# Fitting a minibinder to a PucR family regulator

A tyrosine on a target helix, with a second tyrosine beside it, was the landmark of this site. The target was a PucR family transcriptional regulator from Actinomycetes, possibly a single domain of it, and the binder was an 83-residue helical miniprotein. All structures here were computer models, and every binding outcome was a prediction drawn from them.

Target sequence: MHRLLARLSQADLRELAEETAALDTELAQTVEVYLDRGGHVQKTAAELGIHRQTLYYRLGKAERLTHRDLSDGDDRLAVHLGLKAARLRTHEPPSGPAATRP

Starting binder sequence: MSEEERRRRERDLEIAEYYFSFRMKRELAEEEDEELSPEEMAELLREFLRLIEERFENIKSEEDLDEAMEEAFEEVARRRRAR

The two are predicted to dock like this:
Amino acid sequence: MHRLLARLSQADLRELAEETAALDTELAQTVEVYLDRGGHVQKTAAELGIHRQTLYYRLGKAERLTHRDLSDGDDRLAVHLGLKAARLRTHEPPSGPAATRP
Amino acid sequence: MSEEERRRRERDLEIAEYYFSFRMKRELAEEEDEELSPEEMAELLREFLRLIEERFENIKSEEDLDEAMEEAFEEVARRRRAR
């Protein structure tokens, strides 16, 4: 896996990012913070300033929308990478194709 | 009951289902790595949603729904452990 990560293409990253596109900004932020904190519910809720119940609801909705199980290691990695890739894409200039330089 | 109220209640039940699916899975993994059959999970979900429906008269805000979900979840979890 780690050596294969060094070979991930932009097409692979785009596919992962597209899977997370079903998540609106709020859900995407919630899931990313959750995964960044290693799945710590209390730390995640505190960082986001939300109740635990809200966190659980958002995570369950995110699982439904991505068709991924956030308790599964491979699914967590895929969603986490997709969210990071999607954030990089949304900060690019709107000129799209001109930004595809190696 | 108004159409707006009915839509809100339908949305609240959807929210509650998402909450339950994630939280119950997490609780089982944290406690003893217990596994429930799909049938057992569906029964628990149905019991949970019924408890939410019983509280609809008191659910007028997101905070009300959050409280109802926590109370209903704790009740379902308590009943499961007692079985």

The landmark, target Y56, met Y19, F22 and R23 from helix 1 of the binder. Its neighbour Y57 met binder I15, Y18 and Y19, while helix 3 brought D66 and E70 to target Q53. Each design was made from, and compared with, the best one so far, called the incumbent. Mutations always refer to the binder.

## Design 1: F22K

F22K had a strongly negative predicted effect. The phenylalanine had rested against target Y34, Y56, L59, G60, E63 and L70, whereas the lysine variant yielded no reliable binding pose. A charged side chain was probably a poor match for this largely nonpolar patch.

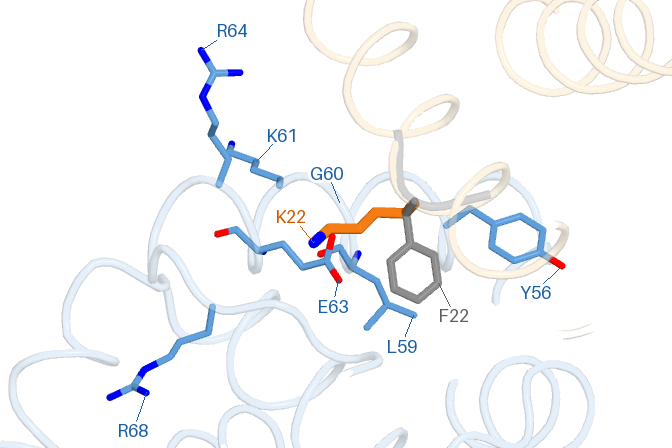
F22K laid onto the earlier pose near target Y56, L59, G60 and E63, with the old side chain gray, the new one orange and target residues blue. Each close-up shows one of several predicted models, with close polar atoms joined by dashes; the discussion ignores those that don't recur across predictions.

## Design 2: Y19K

For Y19K, the predicted effect was strongly negative. The tyrosine had lain against target Q53, Y56 and Y57; with lysine, the binder could not be placed confidently. One possible cause was added positive charge on a face already presenting target R52, K61 and R64.

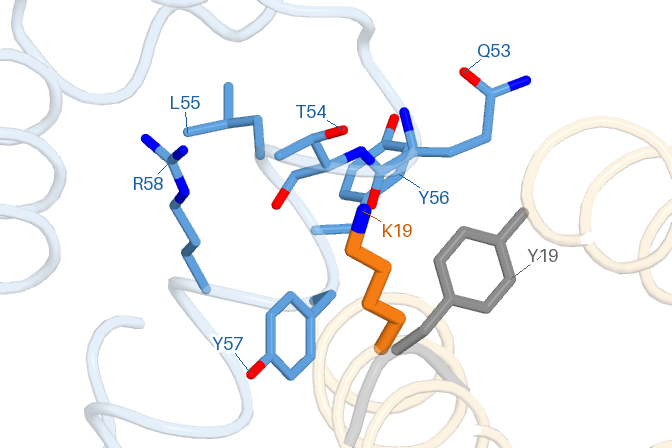
Y19K laid onto the earlier pose near target Q53, Y56 and Y57.

## Design 3: D66Q

D66Q was neutral in the prediction. Glutamine preserved the aspartate's contact with target Q53 and hydrogen bond to T54, and also reached H51. This helix 3 position apparently did not need a negative charge, and the starting binder remained the incumbent.

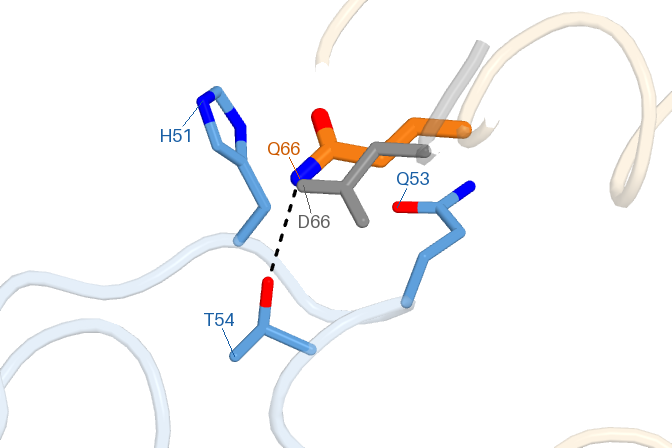
D66Q with target H51, Q53 and T54.

## Design 4: Y18D

Y18D had a strongly positive predicted effect and became the incumbent. The tyrosine had leaned on target Y57, G60, K61 and R64. Aspartate still touched Y57, G60 and K61, but now formed a salt bridge with R64. Binder E14 also paired with R64, while binder F22 lost contact with G60. Beside a lysine and an arginine, complementary charge seemed to be worth more than a large ring.

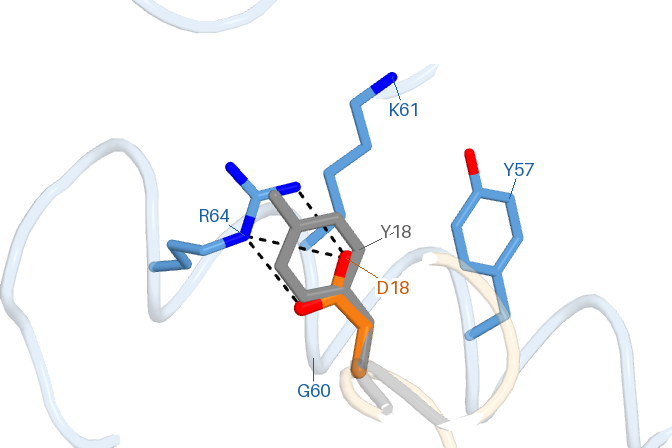
Y18D with target Y57, G60, K61 and R64.

## Design 5: Y19R

The predicted effect of Y19R was strongly negative. Tyrosine's packing against target Q53, Y56 and Y57 gave way to an uncertain pose. Arginine thus echoed lysine, suggesting that a long, positive side chain did not suit this spot.

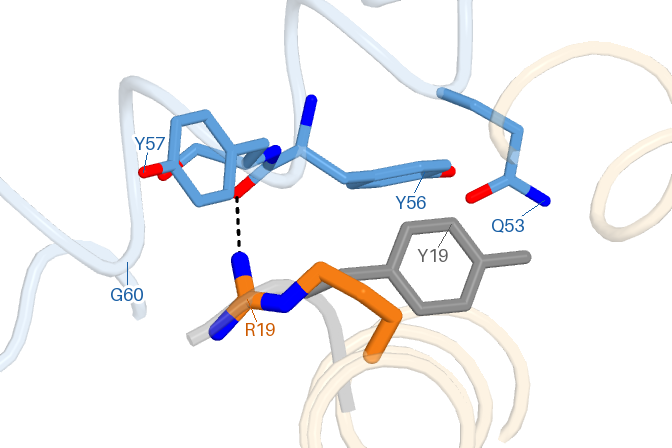
Y19R with target Q53, Y56, Y57 and G60.

## Design 6: K25R and M69Q

Together, K25R and M69Q had a strongly negative predicted effect. Binder K25 had formed salt bridges with target E63 and D69, while M69 only grazed Q53. No dependable pose remained. Arginine kept the charge but changed its shape and reach, which may have mattered, although M69Q could also have contributed.

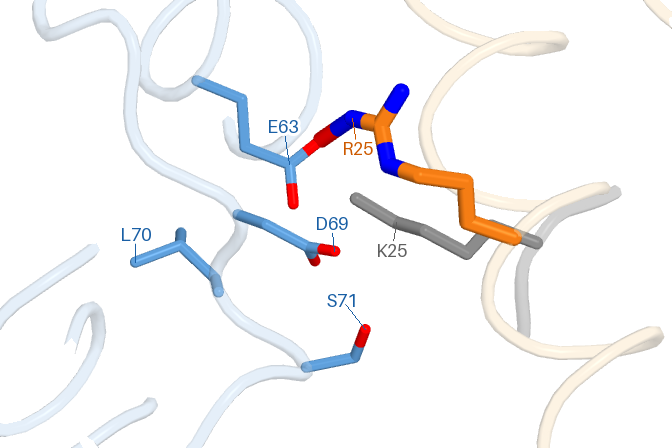
K25R with target E63, D69, L70 and S71.

## Design 7: Y19V and R26P

Pairing Y19V with R26P gave a strongly negative predicted effect and left the pose unresolved. Binder Y19 had contacted target Q53, Y56 and Y57. Binder R26 had hydrogen-bonded to target Y34 and the G39 backbone, and rested on V41. Proline could not supply those bonds and tends to disrupt helices, but its effect could not be separated from valine's.

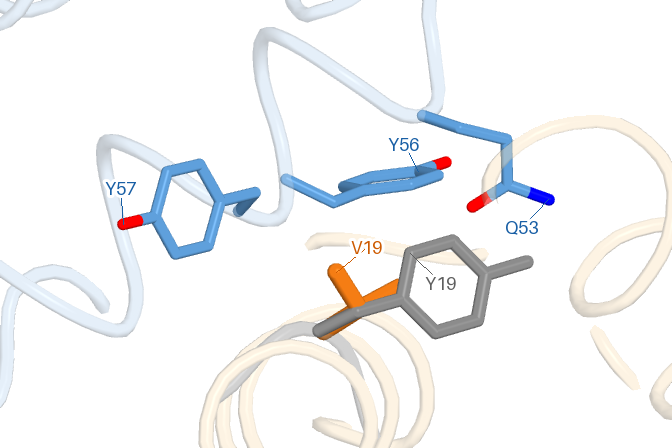
Y19V with target Q53, Y56 and Y57.

## Design 8: E14K and F22M

With E14K and F22M, the predicted effect was strongly negative. Binder E14 had paired with target R64, and F22 had contacted Y34, Y56, L59 and E63; the variant had no convincing pose. Charge reversal could have turned attraction to R64 into repulsion, while methionine replaced a flat ring with a flexible chain. Either might have been responsible.

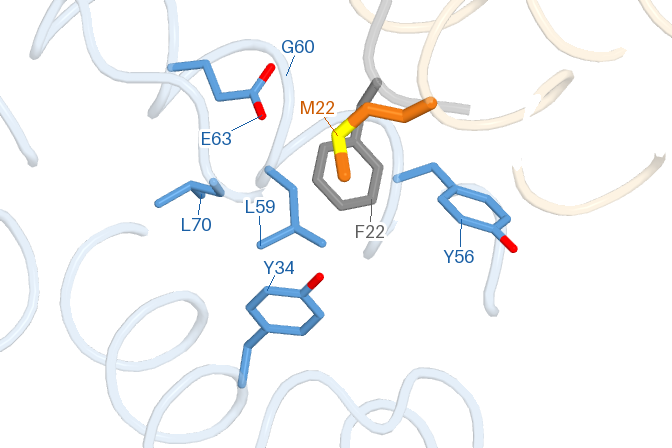
F22M with target Y34, Y56, L59, G60, E63 and L70.

## Design 9: E10R and E62R

E10R with E62R made no appreciable predicted difference. Neither glutamate had a persistent target contact, nor did R10, and R62 only brushed target T54 and Y57. These peripheral positions seemed tolerant of charge reversal.

Elsewhere, binder E14 lost its salt bridge to R64, F22 its contact with E63, and D66 a hydrogen bond to H51. None of these appeared indispensable. The incumbent was retained.

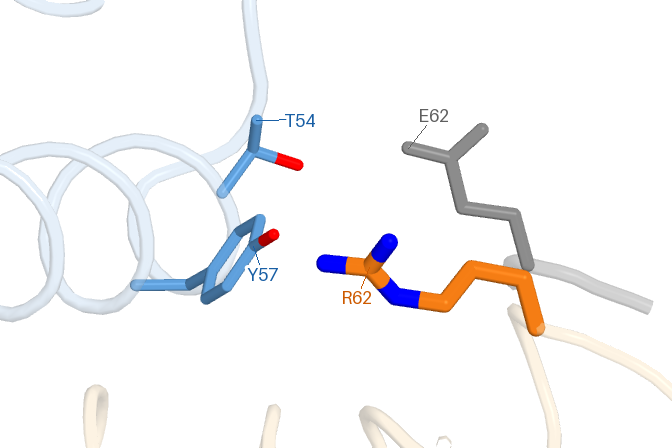
E62R with target T54 and Y57.

## Design 10: D18N and E70S

The combination of D18N and E70S was strongly negative in the prediction, with no trustworthy pose. Binder D18 had paired with target R64, while E70 had paired with R52 and hydrogen-bonded to Q53. Each mutation removed a negative charge facing an arginine, a plausible cost whose division between them was unknown.

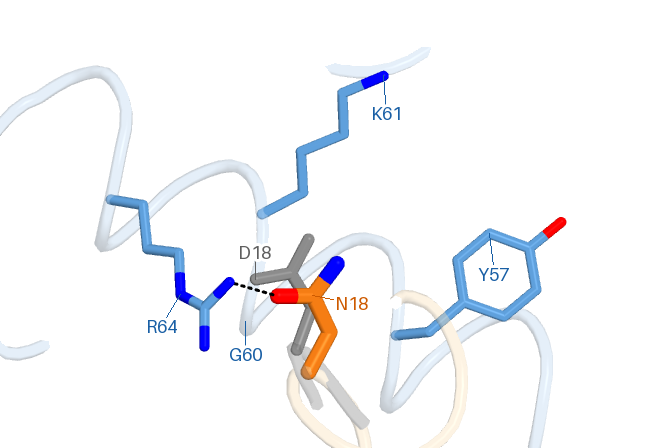
D18N with target Y57, G60, K61 and R64.

## Design 11: F22M and D66N

F22M alongside D66N had a roughly neutral predicted effect, leaving the incumbent in place. Methionine kept contact with target Y56 and L59 but lost Y34 and E63. Asparagine stayed against Q53 without the aspartate's hydrogen bond to H51. Binder E14 now packed against R64, and R26 against Y56.

A nonpolar chain could therefore stand in for the ring, at least in this pairing. That cast suspicion on E14K in design 8, without isolating it.

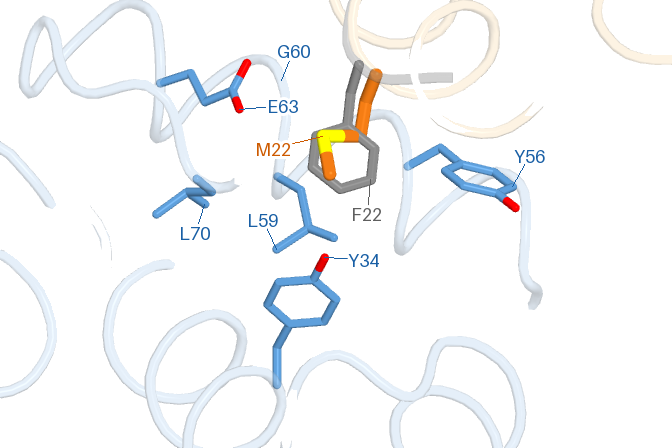
F22M with target Y34, Y56, L59, G60, E63 and L70.

## Design 12: K25Q

On its own, K25Q produced a strongly negative predicted effect. Lysine had bridged target E63 and D69, and with uncharged glutamine the pose became unreliable. Polarity alone was apparently insufficient for this acidic pair.

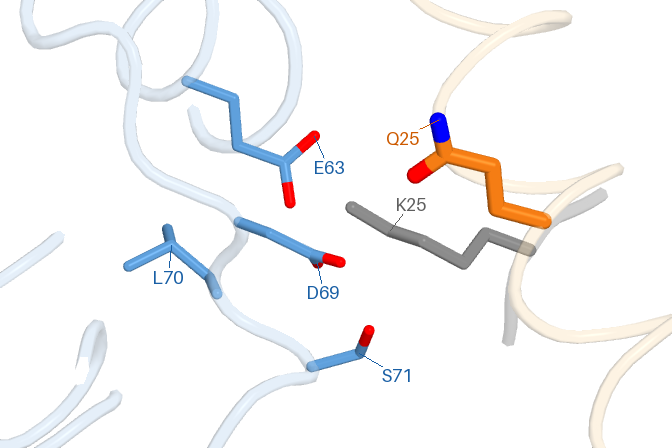
K25Q with target E63, D69, L70 and S71.

## Design 13: D18N and F22W

For D18N with F22W, the predicted effect was strongly negative, and no secure pose emerged. Asparagine lacked the charge that had linked binder D18 to target R64. Tryptophan may have been too bulky where phenylalanine had fitted against Y34, Y56 and L59. Both designs containing D18N fared badly, but each carried another mutation.

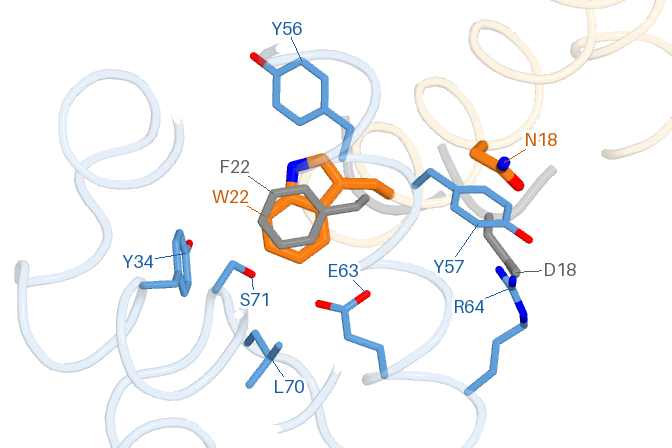
F22W and D18N with target Y34, Y56, Y57, E63, R64 and L70.

## Design 14: K25N and D66T

K25N and D66T jointly had a strongly negative predicted effect. Binder K25 had paired with target E63 and D69, and D66 had contacted H51 and Q53; the new pose was indeterminate. Given the result for K25Q, losing lysine was the likelier cause, though threonine was never tested alone.

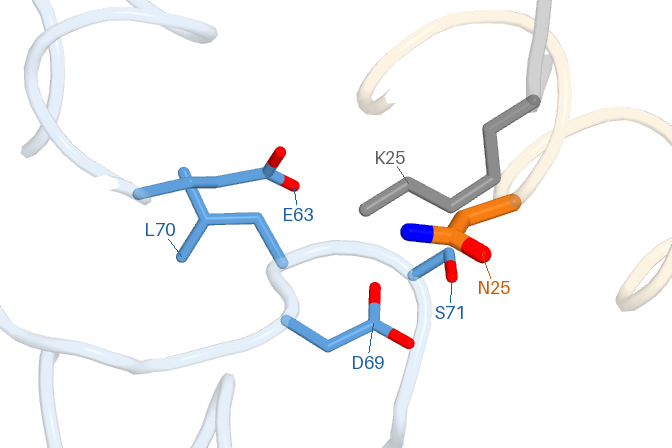
K25N with target E63, D69, L70 and S71.

## Design 15: S21Y

The predicted effect was strongly negative for S21Y. Serine had only skimmed target E63, and tyrosine found no lasting partner. Binder F22 regained contact with G60, while D66 lost its hydrogen bond to H51. These small changes did not explain so large a decline.

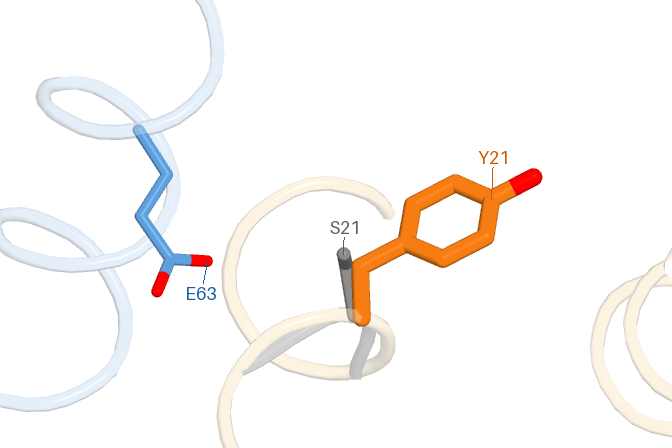
S21Y with target E63.

## Design 16: Y19G and D66F

Y19G with D66F had a positive predicted effect, and the pair joined Y18D in the incumbent. Where tyrosine had pressed against target Q53, Y56 and Y57, glycine made only glancing contact with Y56 and Y57. Phenylalanine packed against H51 and Q53, replacing the aspartate's hydrogen bond to H51. Binder E27 gained a hydrogen bond to Y56 and M69 settled against Q53, while R26 lost its bond to the G39 backbone.

Removing one ring and adding another may have let the helices sit differently, but neither mutation could be credited alone. Tyrosine 19 of the binder was evidently dispensable in this setting, so the lysine and arginine results more likely reflected what had been introduced.

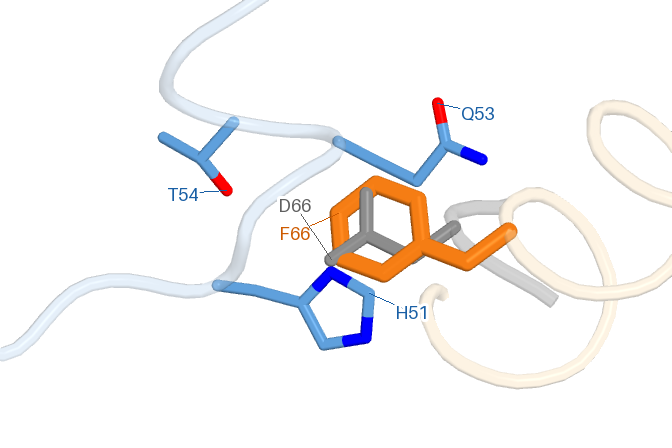
D66F with target H51, Q53 and T54.

## What this target wants from a binder

Design 16 was the best overall. Carrying Y18D, Y19G and D66F, it had a confidently modelled interface and was predicted to be far better than the start.

Final binder sequence: MSEEERRRRERDLEIAEDGFSFRMKRELAEEEDEELSPEEMAELLREFLRLIEERFENIKSEEDLFEAMEEAFEEVARRRRAR

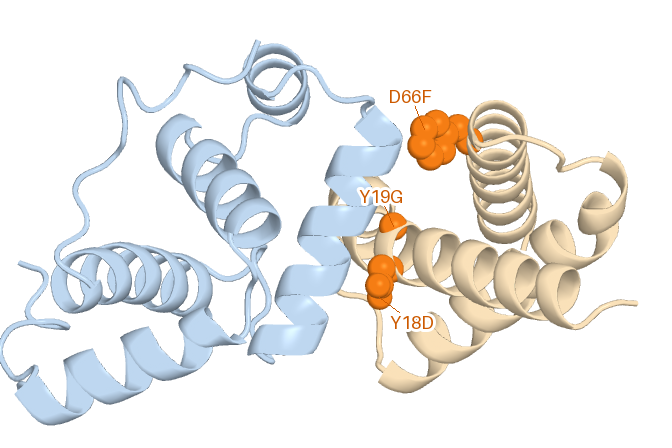
The whole final complex, with the target pale blue, the binder pale orange and side chains differing from the start as orange spheres.

The predictions favored a nonpolar centre flanked by matched charges. Binder position 22 suited a medium-sized hydrophobic side chain against target Y56 and L59: phenylalanine, or methionine in one pairing. Position 18 favored aspartate beside target K61 and R64, and position 25 favored lysine between E63 and D69. Binder E70 against target R52 and Q53, and I15 against Y57, persisted in the final interface, though neither was tested alone. Position 66 accepted varied side chains near H51 and Q53, with phenylalanine favored together with glycine at 19.

The predictions argued against positive charge at binder position 19, lysine at 22, loss of the charge at 25 and tyrosine at 21. With less certainty, because they came in pairs, they also discouraged lysine at 14, tryptophan at 22, arginine at 25, proline at 26 and removal of the acids at 18 and 70.